Researcher: What surface does this 71-residue minibinder cover on its target, the FAD assembly factor SdhE from Gammaproteobacteria?
Target sequence: MSEVLPVGKLRWRCRRGVRELDVLLTRFLDQTYDTLSNSQKLAFCSLLEVQDPIIMDWIFARSSSDEEDVQDIVKQLAKLVD
Starting binder: SFDLDIDFSDRQREIYRENYNRIRDIIEDAYRETSDPRERIRLIMRRFKEMMEGAEEDFYVAMNKIIDKLQ

Computed backbone of the complex, before any changes:
């Protein structure tokens, strides 16, 4: 069972070293994260444990997460790409 | 002297003061080791991560503020 992380630790975890992903994750954290349910927050935390190339493949719809809550977060992130 | 103009809470300022020498050394060493800003910030973040293993939330908040100031 994963836990919802404090925002400082979350922000640190959002800093991946890939500019596009850093901007996207940090923007999501700033604009959307506080509106999420607890289960949605856990899904975002779980997403941050995934390797960067896999997250990018999900965002660009080259593949998808098998976890429904995580895939819902990915869809929201994809909308911020524009 | 090394001085970053950052708005810390009281607890964050204590953490910064307690770790001042190591924070300063990491940043100054990174500036000496590379002139590429992206490589430099990655190096600083990696070394900060070594300090932060298992740290309290205010430590993470303080380090995020330092990174934001350097970018």
């Amino acid at each position: 069972m994963s836990e919802v992380l404090p925002v400082g630790k979350l922000r640190w975890r959002c800093r991946r070293g890939v500019r596009e992903l850093d901007v996207l994750l940090t923007r999501f954290l700033d604009q959307t994260y506080d509106t999420l349910s607890n289960s949605q927050k856990l899904a975002f935390c779980s997403l941050l444990e995934v390797q960067d190339p896999i997250i990018m493949d999900w965002i660009f719809a080259r593949s998808s997460s098998d976890e429904e809550d995580v895939q819902d977060i990915v869809k929201q992130l994809a909308k911020l790409v524009d | 002297s090394f001085d970053l103009d950052i708005d810390f809470s009281d607890r964050q300022r204590e953490i910064y003061r307690e770790n001042y020498n190591r924070i300063r050394d990491i940043i100054e060493d990174a500036y000496r080791e590379t002139s590429d800003p992206r490589e430099r910030i990655r190096l600083i973040m990696r070394r900060f991560k070594e300090m932060m293993e298992g740290a309290e939330e205010d430590f993470y908040v303080a380090m995020n503020k330092i990174i934001d100031k350097l970018q």

Modeller: It covers a positively charged helix and adjoining loops near the N-terminus. Target residues P6, G8, K9, R11, W12 and R15 meet the binder's second and third helices. All structures here, and all verdicts on binding, come from computation rather than measurement.

Researcher: Take E to D at position 57 with D to G at position 68. In the binder's third helix, E57 rests on target P6 and G8 and hydrogen-bonds to the G8 and K9 backbone, while D68 forms a salt bridge with target R15.

Modeller: The modelled interaction gets weaker, with no reliable pose. Glycine cannot keep the salt bridge and may loosen the helix, but the swaps aren't separated.

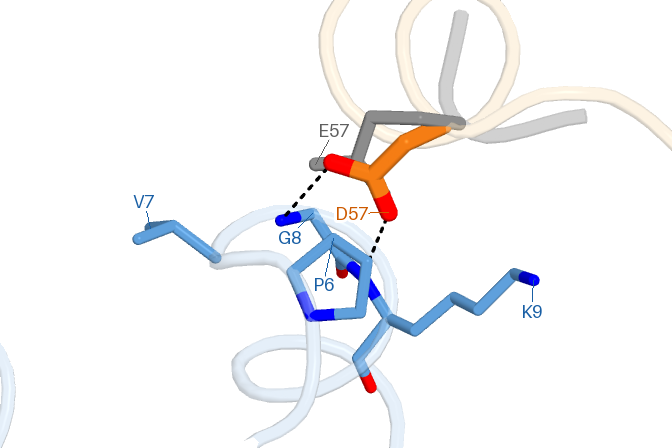
E to D at position 57 near target P6 to K9, with the old side chain gray, the new one orange and target residues blue. Dashes in these pictures mark polar contacts in a single prediction; the text goes by what most predictions agree on, which may be fewer bonds.

Researcher: What about A to G at position 55, a loop residue without steady target contact, plus E to A at position 57?

Modeller: This variant is expected to be a much weaker binder. Its placement is uncertain, but alanine lacks the carboxylate that bonds to the target backbone.

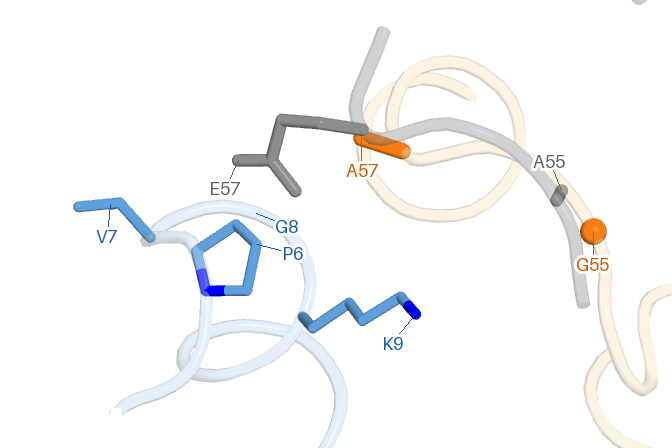
The swaps at positions 55 and 57, with target P6 to K9.

Researcher: Binder Y60, in the third helix, lies against target G8, K9 and W12. And Y to L at position 60?

Modeller: The modelled interface deteriorates sharply, and no clear pose emerges. Leucine probably cannot cover the surface that a flat ring does.

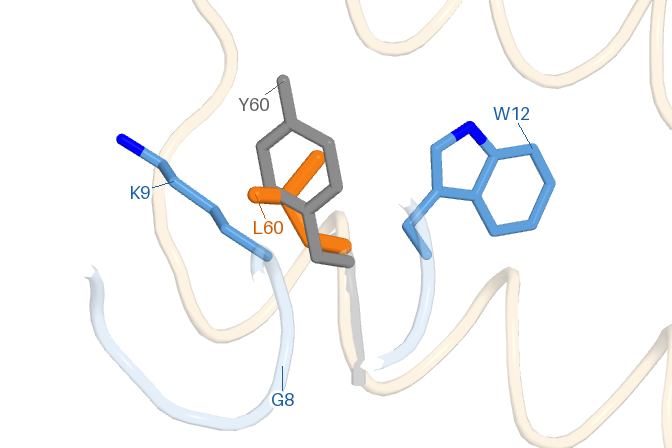
Y to L at position 60, overlaid on the baseline pose by target G8, K9 and W12.

Researcher: And Y to R at position 60, facing those same residues?

Modeller: That is predicted to be strongly deleterious, again without a dependable pose. Arginine loses the ring and brings positive charge toward target K9, both plausible costs.

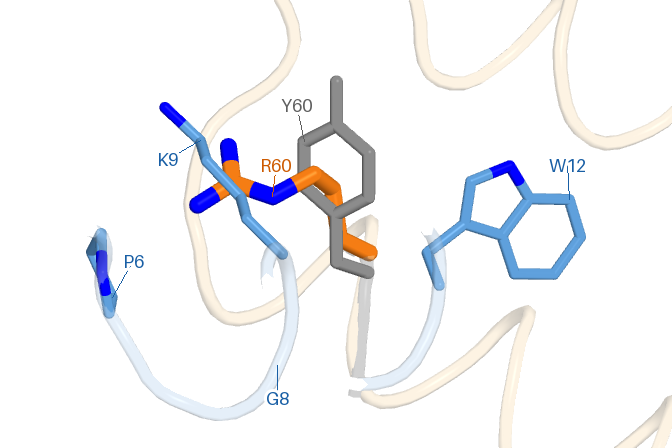
Y to R at position 60, overlaid on the baseline pose by target G8, K9 and W12.

Researcher: Binder K49, in the second helix, only grazes target W12. What does K to P at position 49 do?

Modeller: It is predicted to be neutral, so the baseline stays. Proline packs against W12, though its tendency to strain helices may offset any gain.

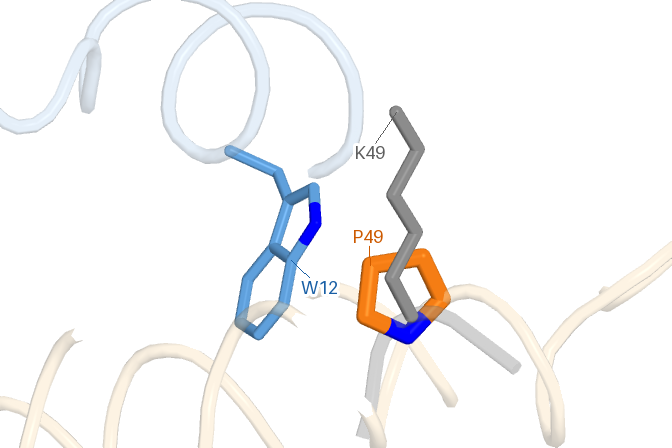
K to P at position 49, beside target W12.

Researcher: Suppose E to D at position 57 joins Y to L at position 60, changing both residues around target G8 and K9.

Modeller: The modelled interaction gets far weaker and the pose is unresolved. The leucine could explain that, given its result alone.

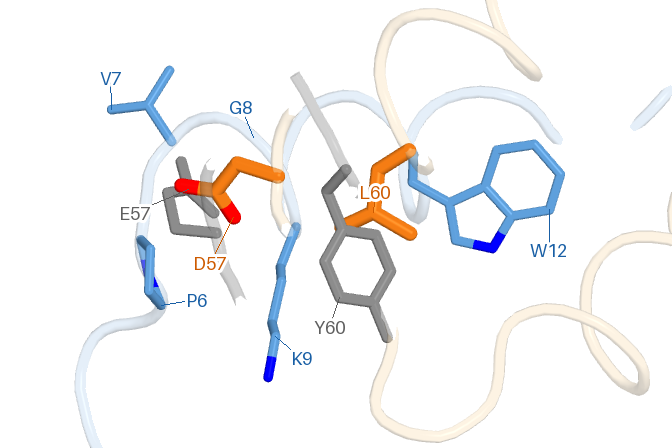
The swaps at positions 57 and 60, with target P6 to K9 and W12.

Researcher: Binder M45, in the second helix, touches target W12 and R15. How about M to F at position 45 with E to R at position 57?

Modeller: Expect a much weaker binder, with no settled pose. Arginine cannot accept hydrogen bonds from the target backbone as glutamate does; the phenylalanine's share is unknown.

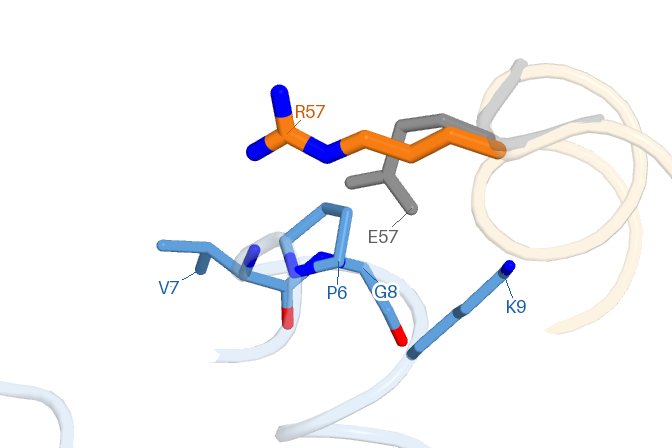
E to R at position 57, overlaid on the baseline pose by target P6 to K9.

Researcher: Consider F to D at position 48, A to F at position 55 and I to L at position 67. Binder F48 and I67 touch target W12, I67 also meets R15, and A55 has no steady partner.

Modeller: The modelled interface deteriorates, leaving the placement unclear. A charge in the nonpolar pocket around W12 is one possible cause.

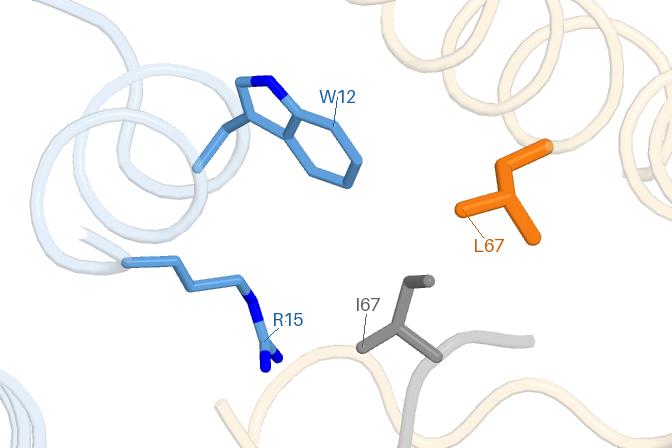
I to L at position 67, overlaid on the baseline pose by target W12 and R15.

Researcher: Binder N64, in the third helix, hydrogen-bonds to target R15 and the G8 backbone and touches R11. What of N to D at position 64, E to K at position 57 and Y to A at position 60?

Modeller: Together they are predicted to be highly deleterious, with no trustworthy pose. All three residues around target G8 change, so blame can't be divided.

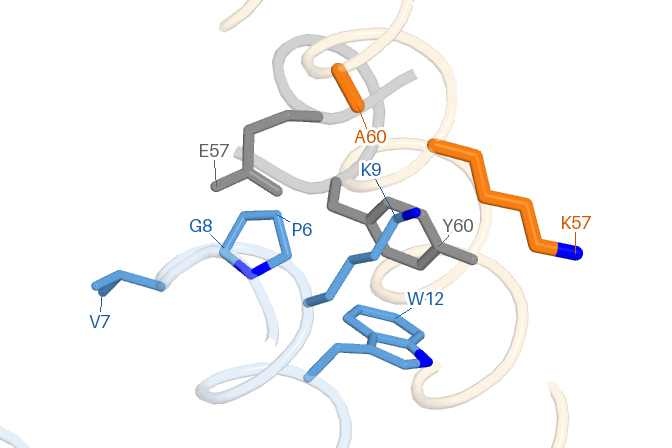
The swaps at positions 57 and 60, overlaid on the baseline pose by target P6 to K9 and W12.

Researcher: Back to the lysine grazing target W12: K to D at position 49?

Modeller: This is expected to be a much stronger binder and becomes the baseline. D49 makes no steady contact, so attraction to the positive patch is my inference. Proline also removed the lysine without a gain, suggesting the negative charge matters.

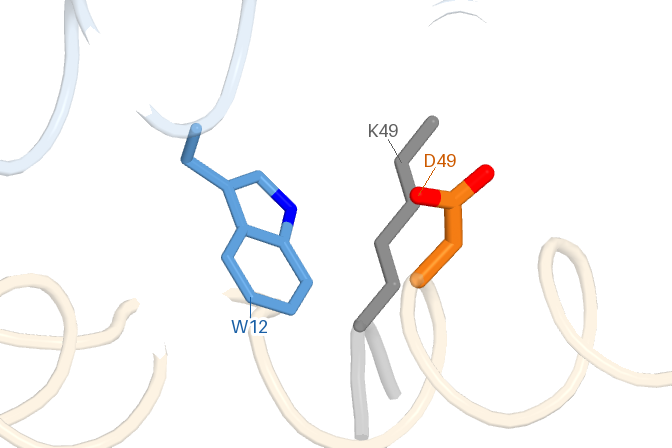
K to D at position 49, beside target W12.

Researcher: Next come M to K at position 52, Y to I at position 60 and Q to E at position 71. Binder M52 and Y60 flank target W12, and the terminal Q71 brushes R15.

Modeller: The modelled interaction gets much weaker, without a convincing pose. Losing two packing partners of W12 probably outweighs any help from the added acid.

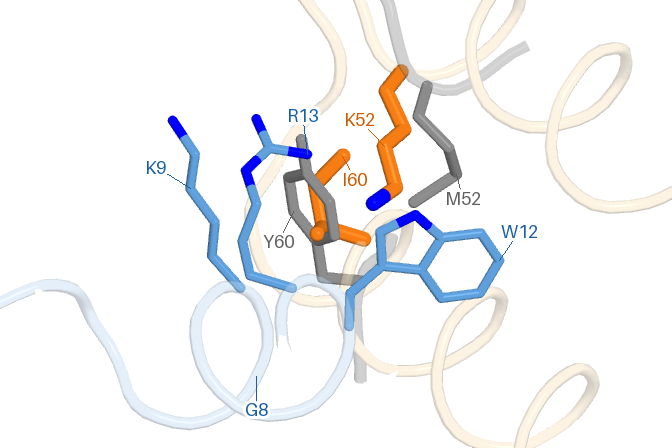
The swaps at positions 52 and 60, overlaid on the baseline pose by target G8, K9, W12 and R13.

Researcher: How about P to S at position 37, M to Y at position 45 and E to D at position 57? Binder P37 has no steady contact, M45 now touches target R16, and E57 holds the G8 and K9 backbone.

Modeller: The modelled interface improves, and all three carry forward. Y45 packs on target W12 and R15 and hydrogen-bonds to W12, including its backbone. D57 keeps the glutamate's contacts, and S37 makes none. Tyrosine seems the likeliest contributor, though it isn't isolated.

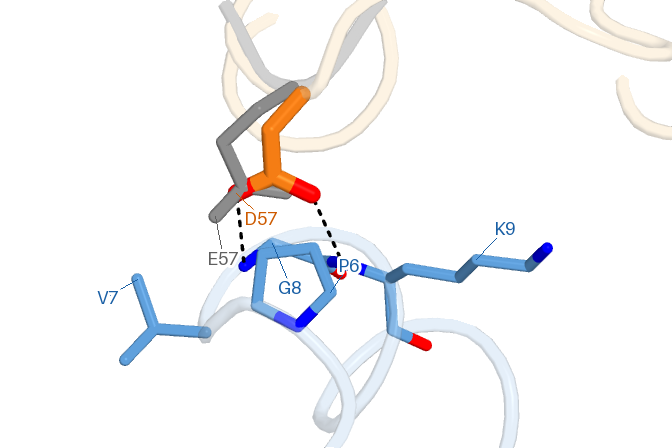
E to D at position 57, with target P6 to K9.

Researcher: Take M to L at position 63, N to V at position 64 and I to Q at position 67. These third-helix residues all touch target W12, and N64 retains its hydrogen bonds.

Modeller: The set is predicted to be severely deleterious, and the pose is uncertain. Valine cannot replace those bonds, and glutamine makes the pocket more polar; either could hurt.

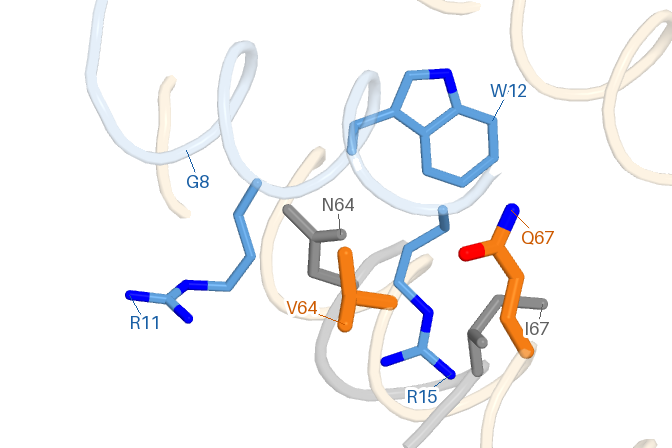
The swaps at positions 64 and 67, with target G8, R11, W12 and R15.

Researcher: And F to L at position 48, against target W12, with E to A at position 50, which lacks steady contact?

Modeller: That is expected to be a weaker binder. L48 still touches W12, but binder M63 no longer does, and Y45 loses its hydrogen bonds to it. Binder I41 and Y45 gain packing on target G17 and R16, respectively. The smaller leucine may let the pocket shift.

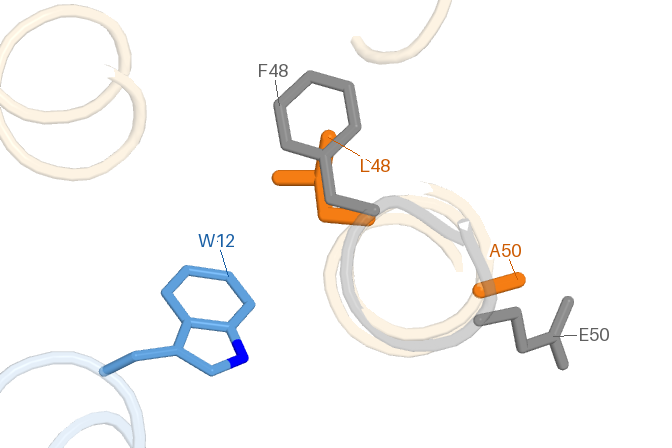
The swaps at positions 48 and 50, with target W12.

Researcher: Binder R42, in the second helix, packs on target G17 and bonds to its backbone. What about R to L at position 42, M to W at position 52, beside target W12, and D to F at position 57, by target G8?

Modeller: The modelled interface deteriorates badly, with no firm placement. Backbone hydrogen bonds become impossible for two of these side chains, and tryptophan may crowd the pocket.

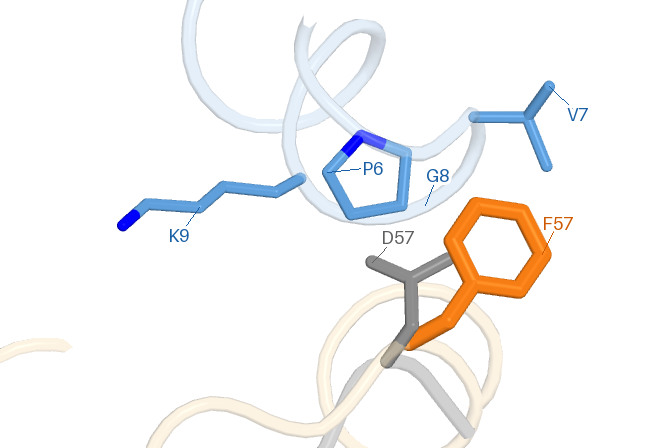
D to F at position 57, overlaid on the baseline pose by target P6 to K9.

Researcher: In this baseline, binder D49 hydrogen-bonds to target W12 and forms a salt bridge with R13, while N64 links G8 and R15. What of D to Y at position 49 with N to D at position 64?

Modeller: The modelled interaction gets far weaker, and no pose is reliable. Tyrosine cannot form the salt bridge, and aspartate cannot donate a hydrogen bond as asparagine does. Both may contribute.

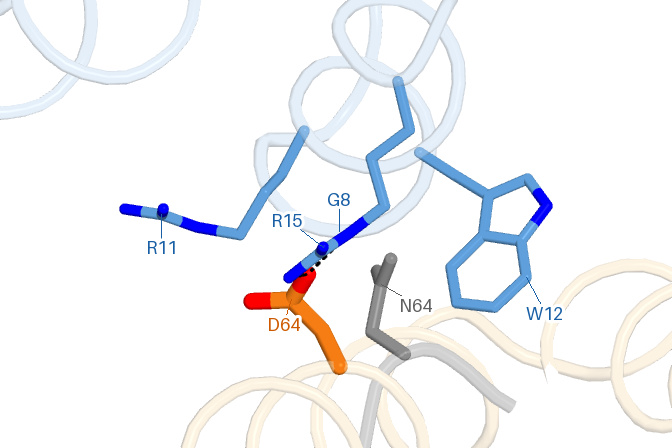
N to D at position 64, with target G8, R11, W12 and R15.

Researcher: What about Y to F at position 60, the ring on target G8, K9 and W12?

Modeller: It is predicted to be strongly deleterious. F60 keeps that packing, yet binder Y45 loses its hydrogen bonds to W12. The missing hydroxyl may help organize the pocket, though the contacts don't show how.

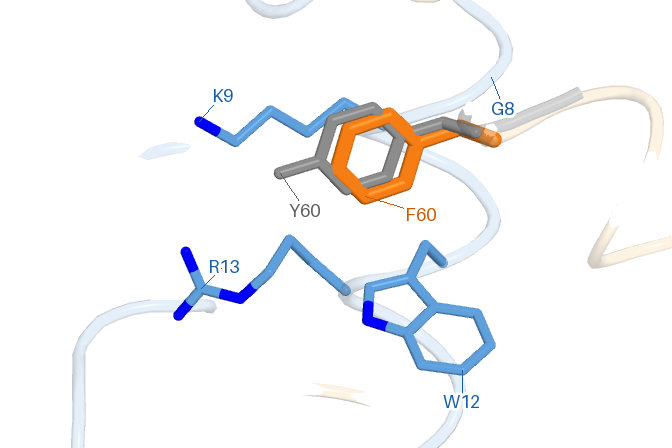
Y to F at position 60, with target G8, K9, W12 and R13.

Researcher: Consider Y to K at position 60, I to W at position 67 and Q to H at position 71. The first two positions touch target W12, and Q71 now hydrogen-bonds to R15.

Modeller: A far weaker binder is expected, with its position unresolved. Losing Y60 could suffice, judging by the single swaps there.

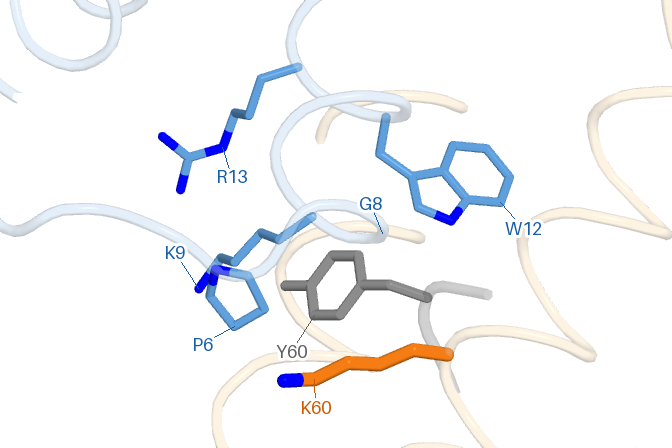
Y to K at position 60, with target G8, K9, W12 and R13.

Researcher: And R to E at position 22, in the binder's first helix, with F to A at position 59, in its third? Neither residue steadily touches the target.

Modeller: The pair is predicted to be beneficial and is kept. Neither new residue makes steady contact, but binder R38 gains hydrogen bonds to the backbone of target R16 and G17, and R42 packs on R16. A more negative charge or subtle repacking might be responsible.

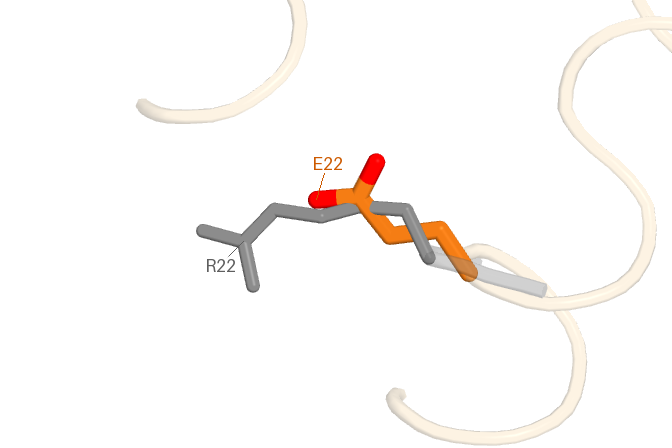
R to E at position 22, with no target residue close enough to draw.

Researcher: Which design comes out best, and what does this target want?

Modeller: That last variant, expected to be a much stronger binder than the start, with a confidently modelled interface. It carries E22, S37, Y45, D49, D57 and A59: SFDLDIDFSDRQREIYRENYNEIRDIIEDAYRETSDSRERIRLIYRRFDEMMEGAEDDAYVAMNKIIDKLQ

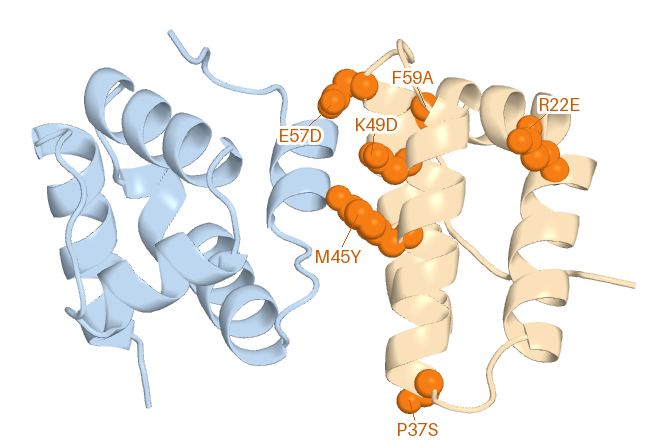
The final complex, with the target pale blue, the binder pale orange and the changed side chains as orange spheres.

The predictions favor enclosing target W12 with aromatic and nonpolar side chains: binder Y45, F48, M52, Y60, M63 and I67. Position 60 wants tyrosine, since even phenylalanine is heavily penalized in the models.

Around that pocket, they favor acids: binder D49 for target R13, D68 for R15, and D or E at position 57 for the G8 and K9 backbone. Binder N64 bridges target G8 and R15, while R38 and R42 cover the R16 and G17 loop, with R38 also pairing with target D22 despite lying near R19.

They argue against replacing Y60, placing positive charge at position 49 or 57, shrinking or charging the pocket, and removing the amide at position 64. Apart from positions 49 and 60, those warnings rest on combined swaps and are less certain.